Side-chain swaps in a nanobody modelled against a Pseudomonas LprI-domain protein

The target was a lysozyme inhibitor LprI N-terminal domain-containing protein from Pseudomonas, and the sequence used may represent one domain of it. The site considered here lay almost entirely on its helices.

Target sequence: MRYEAAPANAAAHASPESAQPESETDLNQNRAEQCRKELDVLKVYNKASYVKYEAEYQAIAAKTAKYMEIKDSLGSDLNYMVMPAYQFQIREFCFRVKTRLSELVLRQAK

Starting binder, a nanobody (VHH) of 114 residues: DVQLQESGGGLVQAGGSLRLSCAASGSFSRFYAVGWWRQAPGKEREFVARINYQGYGELADSVKGRFTISIDSAENTLALQMNRLKPEDTAVYYCFAQSFFFYWGQGTQVTVSS

The two are predicted to dock like this:
């Protein structure tokens, strides 16, 4: 599924028949979807950790949504600096979720 | 992988009602916002309605008082109740969900005849 707001183009290109991820956008979407999955699994292992990271997930999504509302009004120079900062925040957050989950899973596997 | 599937579209006479539904592969509560956009032939896509994760809903001015957006948590479905439909409501209606990225359904056709 493409994250761009072009449904007619989405019907032509974003359908499941293009399922193999071959671009950086597809790979980032796959990593973010894996991140969501791992966060959901965290609930099974430790509810307090889940609640904490879920709140942070929503805070990051709110910032991303706000940026997406204004990015077309920003010049390319500003977007060049700001977009990578959001991408880094997402990747760093998802790394912390994976790390916490791995710690909990390994502890229980003993 | 987020998958969204709309249903409930069809042909209806002016003044009638339709209820659109959107099913997701995961819980709608995990998204920052979910909602509906529509696109009429030859026009740009237009916002219809959304609900954010705090439960705050927003409707486009053109549909206020006629449309209602809701989430059924028990069935994990997003619904758009459309009343007093007009020919200008004729469009393809797209479900959307937003987290770090926007996700779109394939669309469902709504046609309002006079």
């Amino acid at each position: 599924m493409r994250y761009e707001a072009a449904p007619a183009n989405a019907a032509a290109h974003a359908s499941p028949e293009s399922a193999q991820p071959e671009s950086e956008t597809d790979l980032n979407q796959n990593r973010a979807e894996q991140c969501r999955k791992e966060l959901d699994v965290l609930k099974v292992y430790n509810k307090a950790s889940y609640v904490k990271y879920e709140a942070e997930y929503q805070a990051i999504a709110a910032k991303t949504a706000k940026y997406m509302e204004i990015k077309d009004s920003l010049g390319s120079d500003l977007n060049y600096m700001v977009m990578p900062a959001y991408q880094f925040q997402i990747r760093e957050f998802c790394f912390r979720v994976k790390t916490r989950l791995s710690e909990l899973v390994l502890r229980q596997a003993k | 992988d987020v998958q969204l599937q709309e249903s409930g579209g069809g042909l209806v006479q002016a003044g009638g009602s339709l209820r659109l539904s959107c099913a997701a592969s995961g819980s709608f509560s995990r998204f920052y916002a979910v909602g509906w956009w529509r696109q009429a032939p030859g026009k740009e896509r237009e916002f219809v309605a959304r609900i954010n994760y705090q439960g705050y809903g927003e409707l486009a001015d053109s549909v206020k008082g006629r449309f209602t957006i809701s989430i059924d948590s028990a069935e994990n479905t997003l619904a758009l109740q459309m009343n007093r439909l007009k020919p200008e409501d004729t469009a393809v209606y797209y479900c959307f969900a937003q987290s770090f990225f926007f996700y779109w359904g394939q669309g469902t056709q709504v046609t309002v005849s006079s």

All structures and binding outcomes described here were computational predictions, and none was measured. Residues were numbered sequentially along each chain, without an antibody numbering scheme. Every swap was made in the binder, and each mutant was built on and compared with the baseline, meaning the best design up to that point.

Against the starting baseline, the mutant combining Phe31Leu and Tyr32Arg in CDR1 with Phe101Ile in CDR3 lost on predicted affinity. It gave up three aromatic rings and gained a positive charge. Neither it nor the starting binder could be placed reliably on the target, so no contacts explained the loss, and the swaps were discarded.

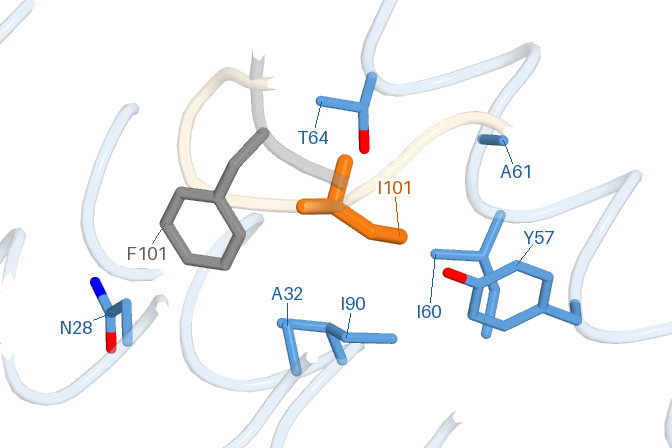
Phe101Ile is shown with target Asn28, Ala32, Tyr57 and Ile90, with the old side chain in gray, the new one in orange and target residues in blue. Only one of the repeated predictions is pictured each time, with dashes for its possible hydrogen bonds; only those that persist from model to model count as bonds in the text.

Bearing Tyr32Asn, Tyr53Arg and Phe101Glu, one swap in each CDR, the binder was predicted to bind less strongly. Polar or charged groups, which are costlier to bury, replaced aromatic ones at all three positions. The binding mode remained uncertain, so this chemistry could not be tied to the result, and the baseline stood.

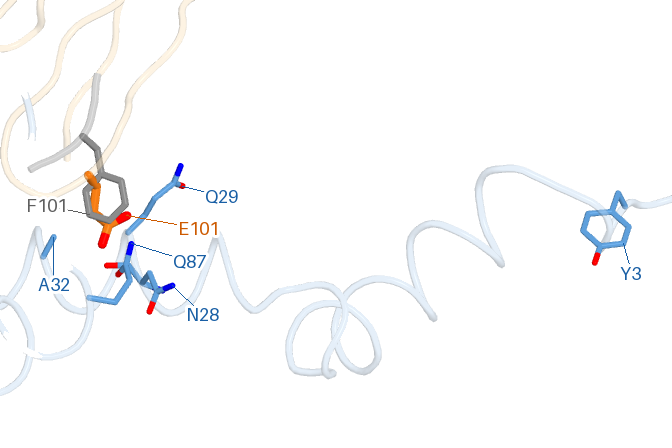
Phe101Glu is shown with target Tyr3, Asn28, Gln29, Ala32 and Gln87.

For the mutant with Arg30Gly, Phe31Val and Tyr53Phe, the computed strength of binding shrank. CDR1 lost a charge and a ring, while CDR2 lost a hydroxyl. No dependable model of the complex emerged to show which change mattered, and none was kept.

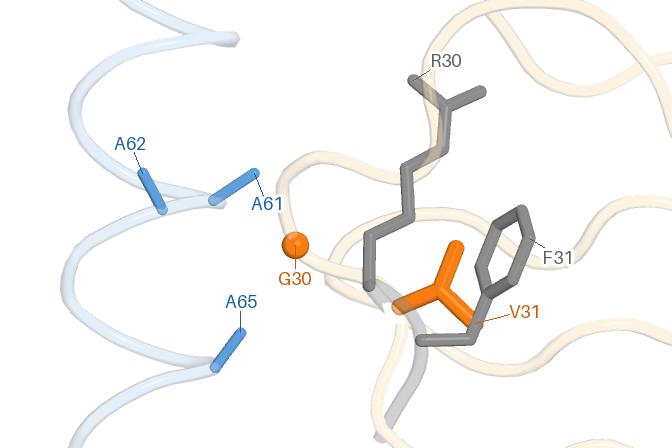
Arg30Gly and Phe31Val are shown with target Ala61, Ala62 and Ala65, with the old binder superimposed on the new pose.

Against the target, the Phe31Leu form was predicted to perform worse than the baseline. This CDR1 swap preserved hydrophobicity but removed the ring, suggesting some preference for phenylalanine, although the placement was again too uncertain to show why. Phe31 stayed in the binder.

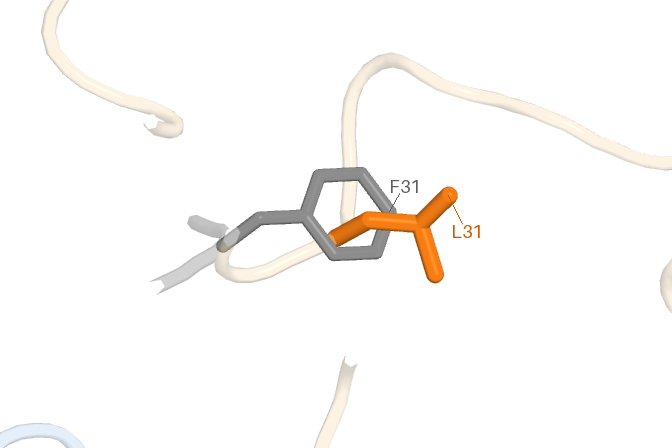
Phe31Leu is shown with no target residue near enough to be drawn.

Compared with the baseline, the mutant carrying Tyr32Met, Gln98Gly and Phe101His lost on modelled affinity. It put a flexible side chain in CDR1, and a glycine and a smaller, more polar ring in CDR3. There were no trustworthy contacts to interpret, and all three swaps were dropped.

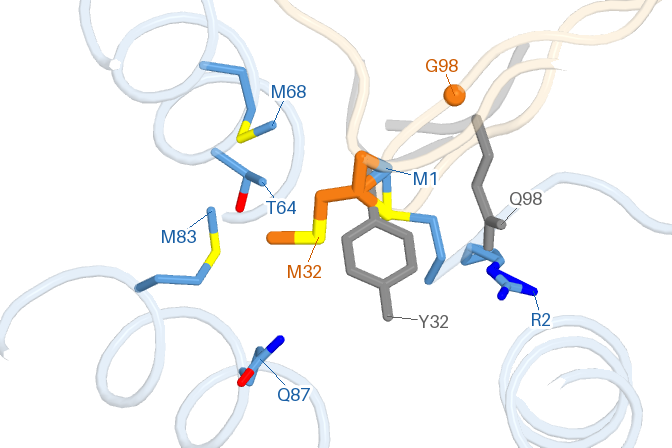
Tyr32Met and Gln98Gly are shown with target Thr64, Met68, Met83 and Gln87, with the old binder superimposed on the new pose.

Bearing Tyr32Ile alone, the binder was expected to bind the target less strongly. A branched aliphatic side chain appeared to be a poorer choice than tyrosine at this CDR1 position, but the unresolved complex offered no structural reason. The starting design remained the baseline.

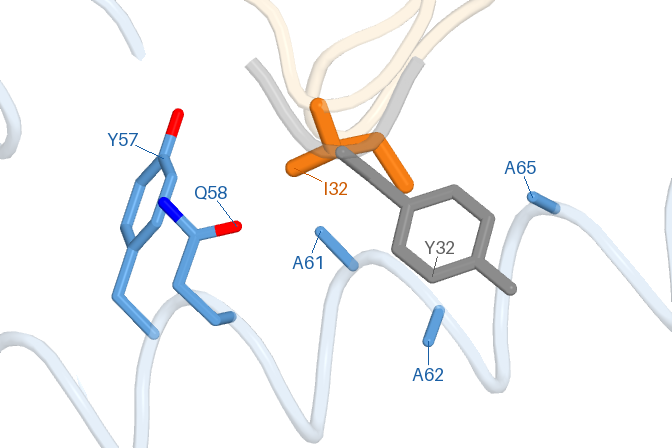
Tyr32Ile is shown with target Tyr57, Gln58, Ala61, Ala62 and Ala65.

For the Phe101Tyr mutant, the predicted strength of binding grew. With one hydroxyl added to CDR3, the binder now took up a well-defined position on the target. Its Tyr101 lay against target Asn28, Gln29, Ala32, Gln87 and Ile90 and formed a hydrogen bond with Gln87. Tyrosine plausibly suited this mixed patch by offering a ring to the nonpolar side chains and a polar tip to the amides. This mutant became the baseline.

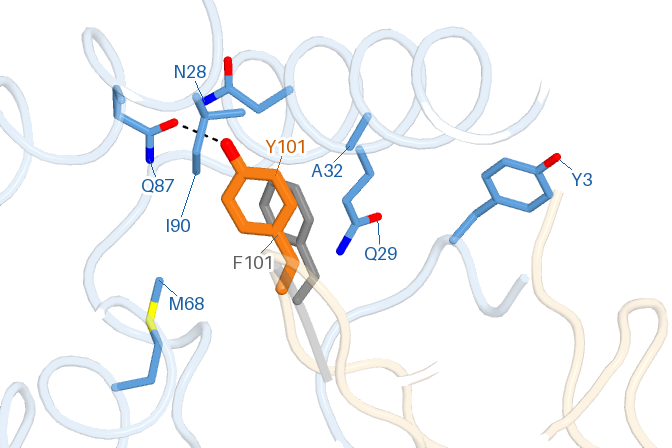
Phe101Tyr is shown with target Asn28, Gln29, Ala32, Gln87 and Ile90.

The Tyr101Gln form performed far worse than the baseline in the predictions. The defined binding mode disappeared, leaving no reliable counterpart to the tyrosine's contacts. Glutamine can form hydrogen bonds but has no broad, flat face. Since phenylalanine had also fared worse than tyrosine, the position seemed to need both ring and hydroxyl, and binder Tyr101 was retained.

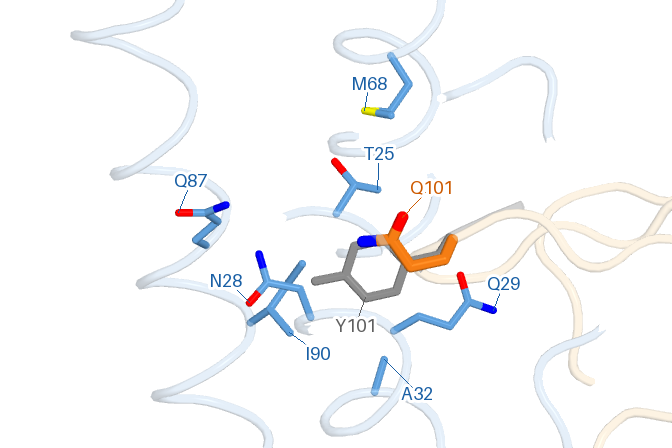
Tyr101Gln is shown with target Asn28, Gln29, Ala32, Gln87 and Ile90.

Against the baseline that now held Tyr101, the Tyr32Ile mutant lost on predicted affinity. Binder Tyr32 had covered target Ala61, Ala62 and Ala65, whereas isoleucine met Gln58 and Ala61. The binder shifted, and its Phe102 picked up target Ala65 without making up the difference. Clustered alanines leave a fairly flat helix surface, which a ring probably covered better than a short, branched chain. The swap was not kept.

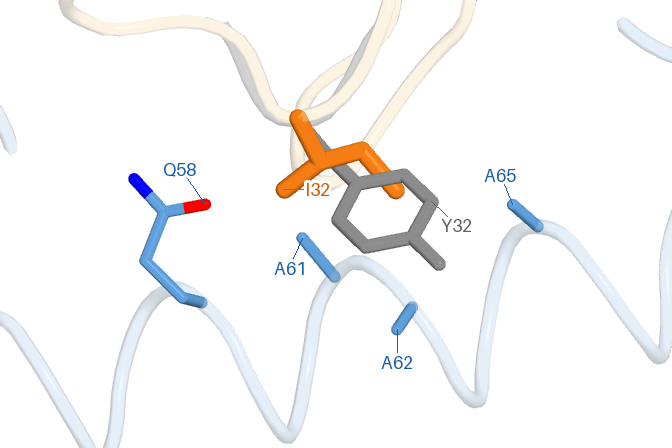
Tyr32Ile is shown with target Gln58, Ala61, Ala62 and Ala65.

Bearing Phe31Met, Tyr53Phe and Tyr101His, the binder was predicted to bind far less strongly. In the baseline, binder Phe31 had only grazed target Gln58, Tyr53 had rested against it, and Tyr101 had occupied the patch around target Ala32 and Ile90. The mutant could not be positioned with confidence. Losing Tyr101 was a plausible cause, given the single swaps there, but the other changes might have contributed. The baseline was unchanged.

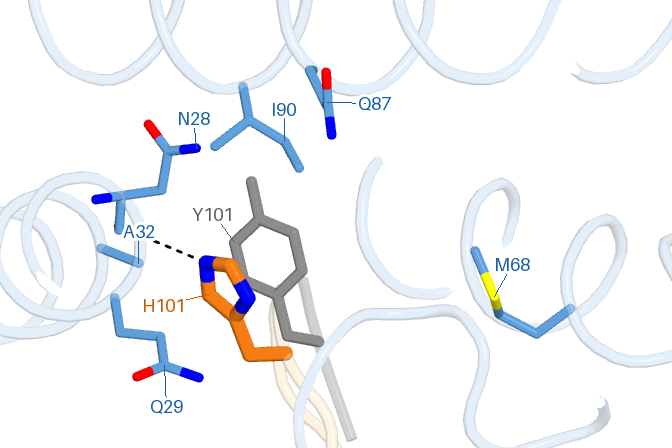
Tyr101His is shown with target Asn28, Gln29, Ala32, Gln87 and Ile90.

For the Phe100Leu mutant, the modelled strength of binding grew. This CDR3 phenylalanine had sat in a hydrophobic patch formed by target Tyr57, Ile60, Ala61, Ile90 and Phe93, and leucine kept the contacts with Tyr57, Ile60 and Ile90. The binder moved, bringing its framework Trp37 against target Met68 and Glu69, while its Tyr32 exchanged target Ala65 for Gln58. Binder Arg30 lost a salt bridge to target Asp40 but also escaped the like charge of target Arg36. The smaller side chain may have let the whole binder seat better, and it was carried forward.

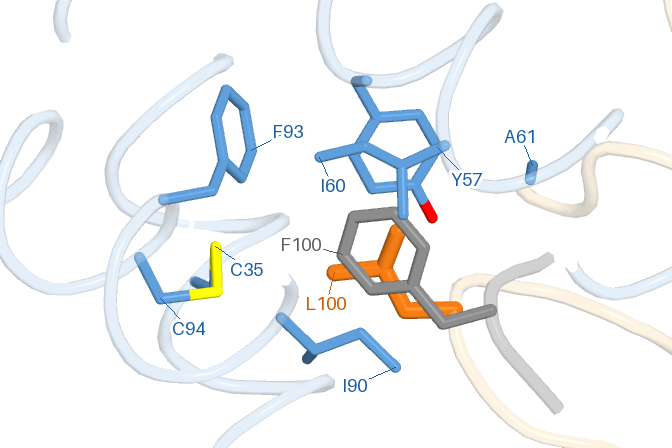
Phe100Leu is shown with target Tyr57, Ile60, Ala61, Ile90 and Phe93.

Against the target, the form with Ser99Pro, Leu100Ile and Phe102Leu was computed to perform far worse than the baseline. Binder Ser99 had made only glancing contact with target Ala32, Tyr57 and Ala61, while binder Leu100 had occupied the hydrophobic patch and Phe102 had leaned on target Ala65 and Met68. No reliable placement survived the swaps. Proline restricts the backbone, isoleucine branches close to it, and leucine lacks a ring, so any of them might have disturbed the fit of CDR3. None was kept.

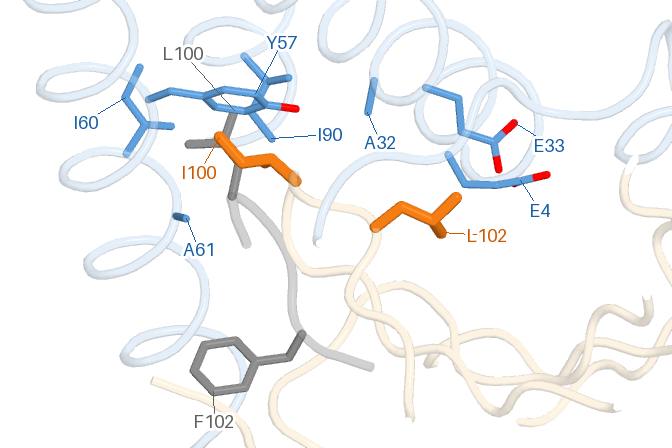
Leu100Ile and Phe102Leu are shown with target Ala32, Tyr57, Ile60, Ala61 and Ile90.

Against the baseline, the Leu100Val mutant lost heavily on predicted affinity. This swap alone left the binder without a well-defined position. Valine is shorter than leucine and branches nearer the backbone, so it probably fitted less well among target Tyr57, Ile60 and Ile90. Smaller was evidently not always better here, and leucine stayed.

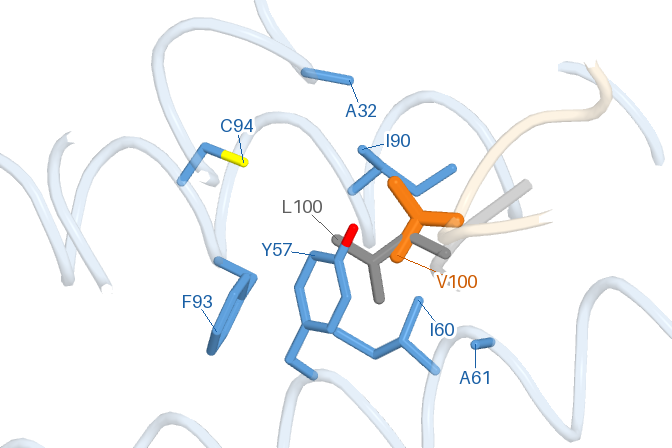
Leu100Val is shown with target Tyr57, Ile60, Ile90 and Phe93.

Bearing Phe102Tyr, the binder was modelled as binding less strongly. The new CDR3 tyrosine still lay against target Ala65 and Met68, and it added contact with Thr64 and a backbone hydrogen bond to target Gln29. As the binder shifted, its Arg30 also recovered the salt bridge to target Asp40. These apparent gains did not explain the poorer result, and the swap was set aside.

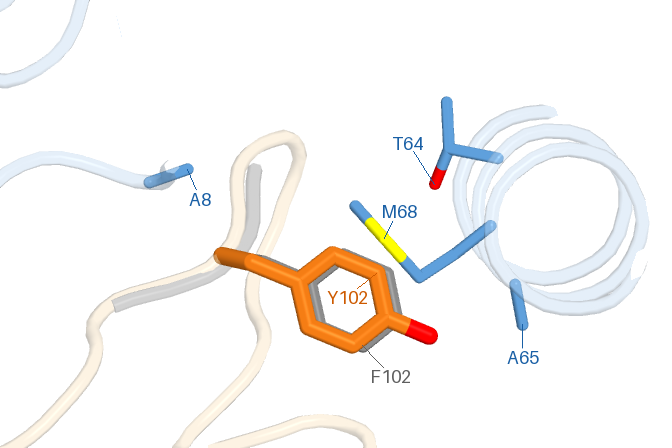
Phe102Tyr is shown with target Thr64, Ala65 and Met68, with the old binder superimposed on the new pose.

For the mutant with Ala33Gln in CDR1 and Gln98Asn and Ser99Asp in CDR3, the predicted strength of binding grew. Binder Gln33 just reached target Ala65, where alanine had made no lasting contact. Binder Asn98 preserved a hydrogen bond to the backbone of target Ala61 but lacked the glutamine's bond to Thr64, and binder Asp99 skimmed the same residues as serine had.

The binder also shifted. Its Arg30 formed a salt bridge with target Glu33, its Leu100 reached target Cys35, and its Tyr32 returned from target Gln58 to Ala65. Framework Trp37 and Glu44 lost contact with target Met68 and Asp72, respectively. The benefit may have come from this reseating, although no single swap could be credited. All three entered the baseline.

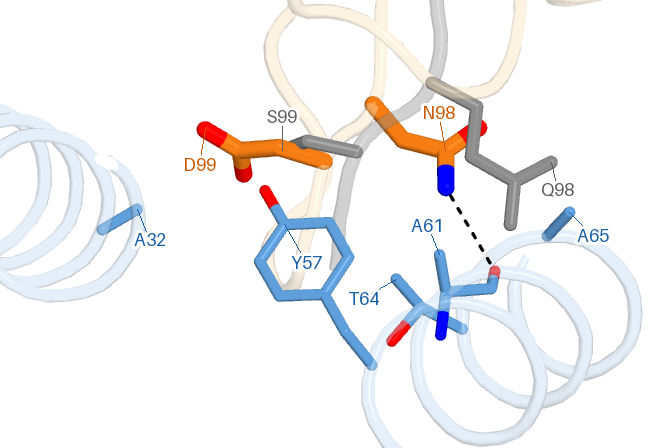
Gln98Asn and Ser99Asp are shown with target Ala32, Tyr57, Ala61, Thr64 and Ala65.

On this background, the Leu100Val form was predicted to perform worse than the baseline. Valine still touched target Tyr57, Ile60 and Ile90 and kept a backbone hydrogen bond to Thr64, but it no longer reached Cys35. In the accompanying shift, binder Arg30 lost its salt bridge to target Glu33 and binder Tyr53 left target Gln58, while binder Asp1 gained a backbone hydrogen bond to Glu33. The result again suggested that leucine's reach mattered, and leucine was retained.

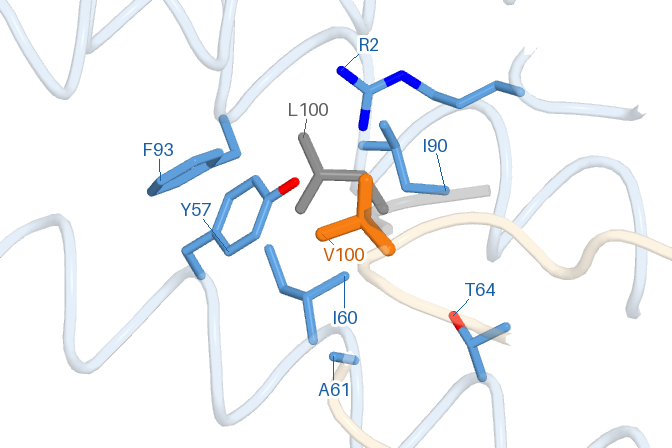
Leu100Val is shown with target Tyr57, Ile60, Thr64, Ile90 and Phe93.

Against the baseline, the mutant combining Tyr53Asn and Gly57Ile in CDR2 with Phe102Tyr in CDR3 won on predicted affinity. Binder Asn53 formed a hydrogen bond with target Gln58, on which the tyrosine had simply rested, a natural pairing for two amides. Binder Ile57, like the glycine before it, made no persistent contact. The binder moved again, and its Tyr102 kept the phenylalanine's contacts with target Thr64 and Met68 but not Ala65. Because Phe102Tyr alone had been unfavorable on an earlier baseline, the new hydrogen bond was a plausible source of the gain, though it was not tested separately. All three swaps were kept.

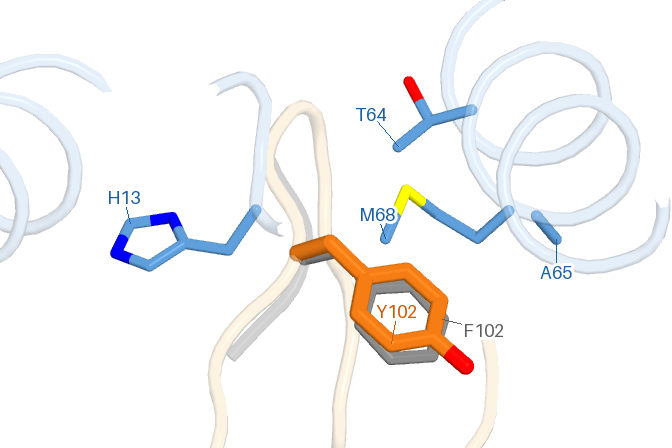
Phe102Tyr is shown with target His13, Thr64, Ala65 and Met68.

This mutant was the best design overall and was predicted to bind far better than the starting nanobody. It carried Ala33Gln, Tyr53Asn, Gly57Ile, Gln98Asn, Ser99Asp, Phe100Leu, Phe101Tyr and Phe102Tyr, and its interface was modelled with confidence.

Final sequence: DVQLQESGGGLVQAGGSLRLSCAASGSFSRFYQVGWWRQAPGKEREFVARINNQGYIELADSVKGRFTISIDSAENTLALQMNRLKPEDTAVYYCFANDLYYYWGQGTQVTVSS

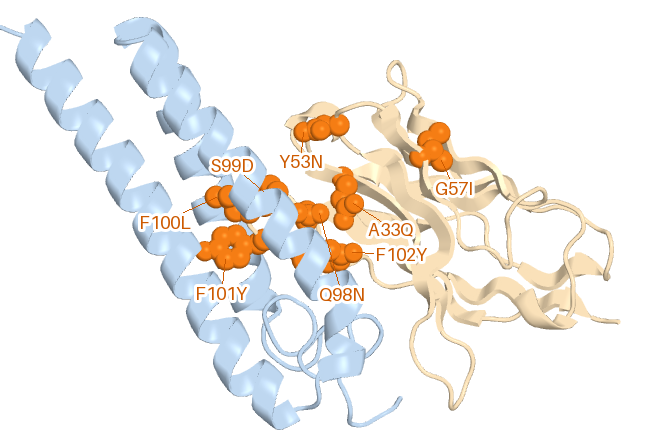
The whole final complex is shown with the target in pale blue, the binder in pale orange and the side chains that differ from the start as orange spheres.

Taken together, the predictions favored an interface centered on CDR3. Binder position 100 did best with leucine, reaching target Cys35, Tyr57, Ile60 and Ile90. Position 101 did best with tyrosine against target Asn28, Ala32 and Ile90, although its earlier hydrogen bond to Gln87 was absent from the final model. Position 102 accommodated an aromatic ring beside target Thr64 and Met68, with no demonstrated benefit from the hydroxyl. In CDR1, tyrosine was preferred at position 32, covering target Ala61, Ala62 and Ala65.

Around this core, the favored design paired binder Asn53 with target Gln58 and binder Asn98 with the backbone of target Ala61. Its Arg30, Arg45 and Arg50 formed salt bridges with target Glu33, Asp72 and Glu69, respectively, though none of these polar contacts was tested in isolation. The predictions argued against valine or a return to phenylalanine at binder position 100, against replacing the tyrosine at 101, and against exchanging the rings at 31 and 32 for the aliphatic side chains tried there.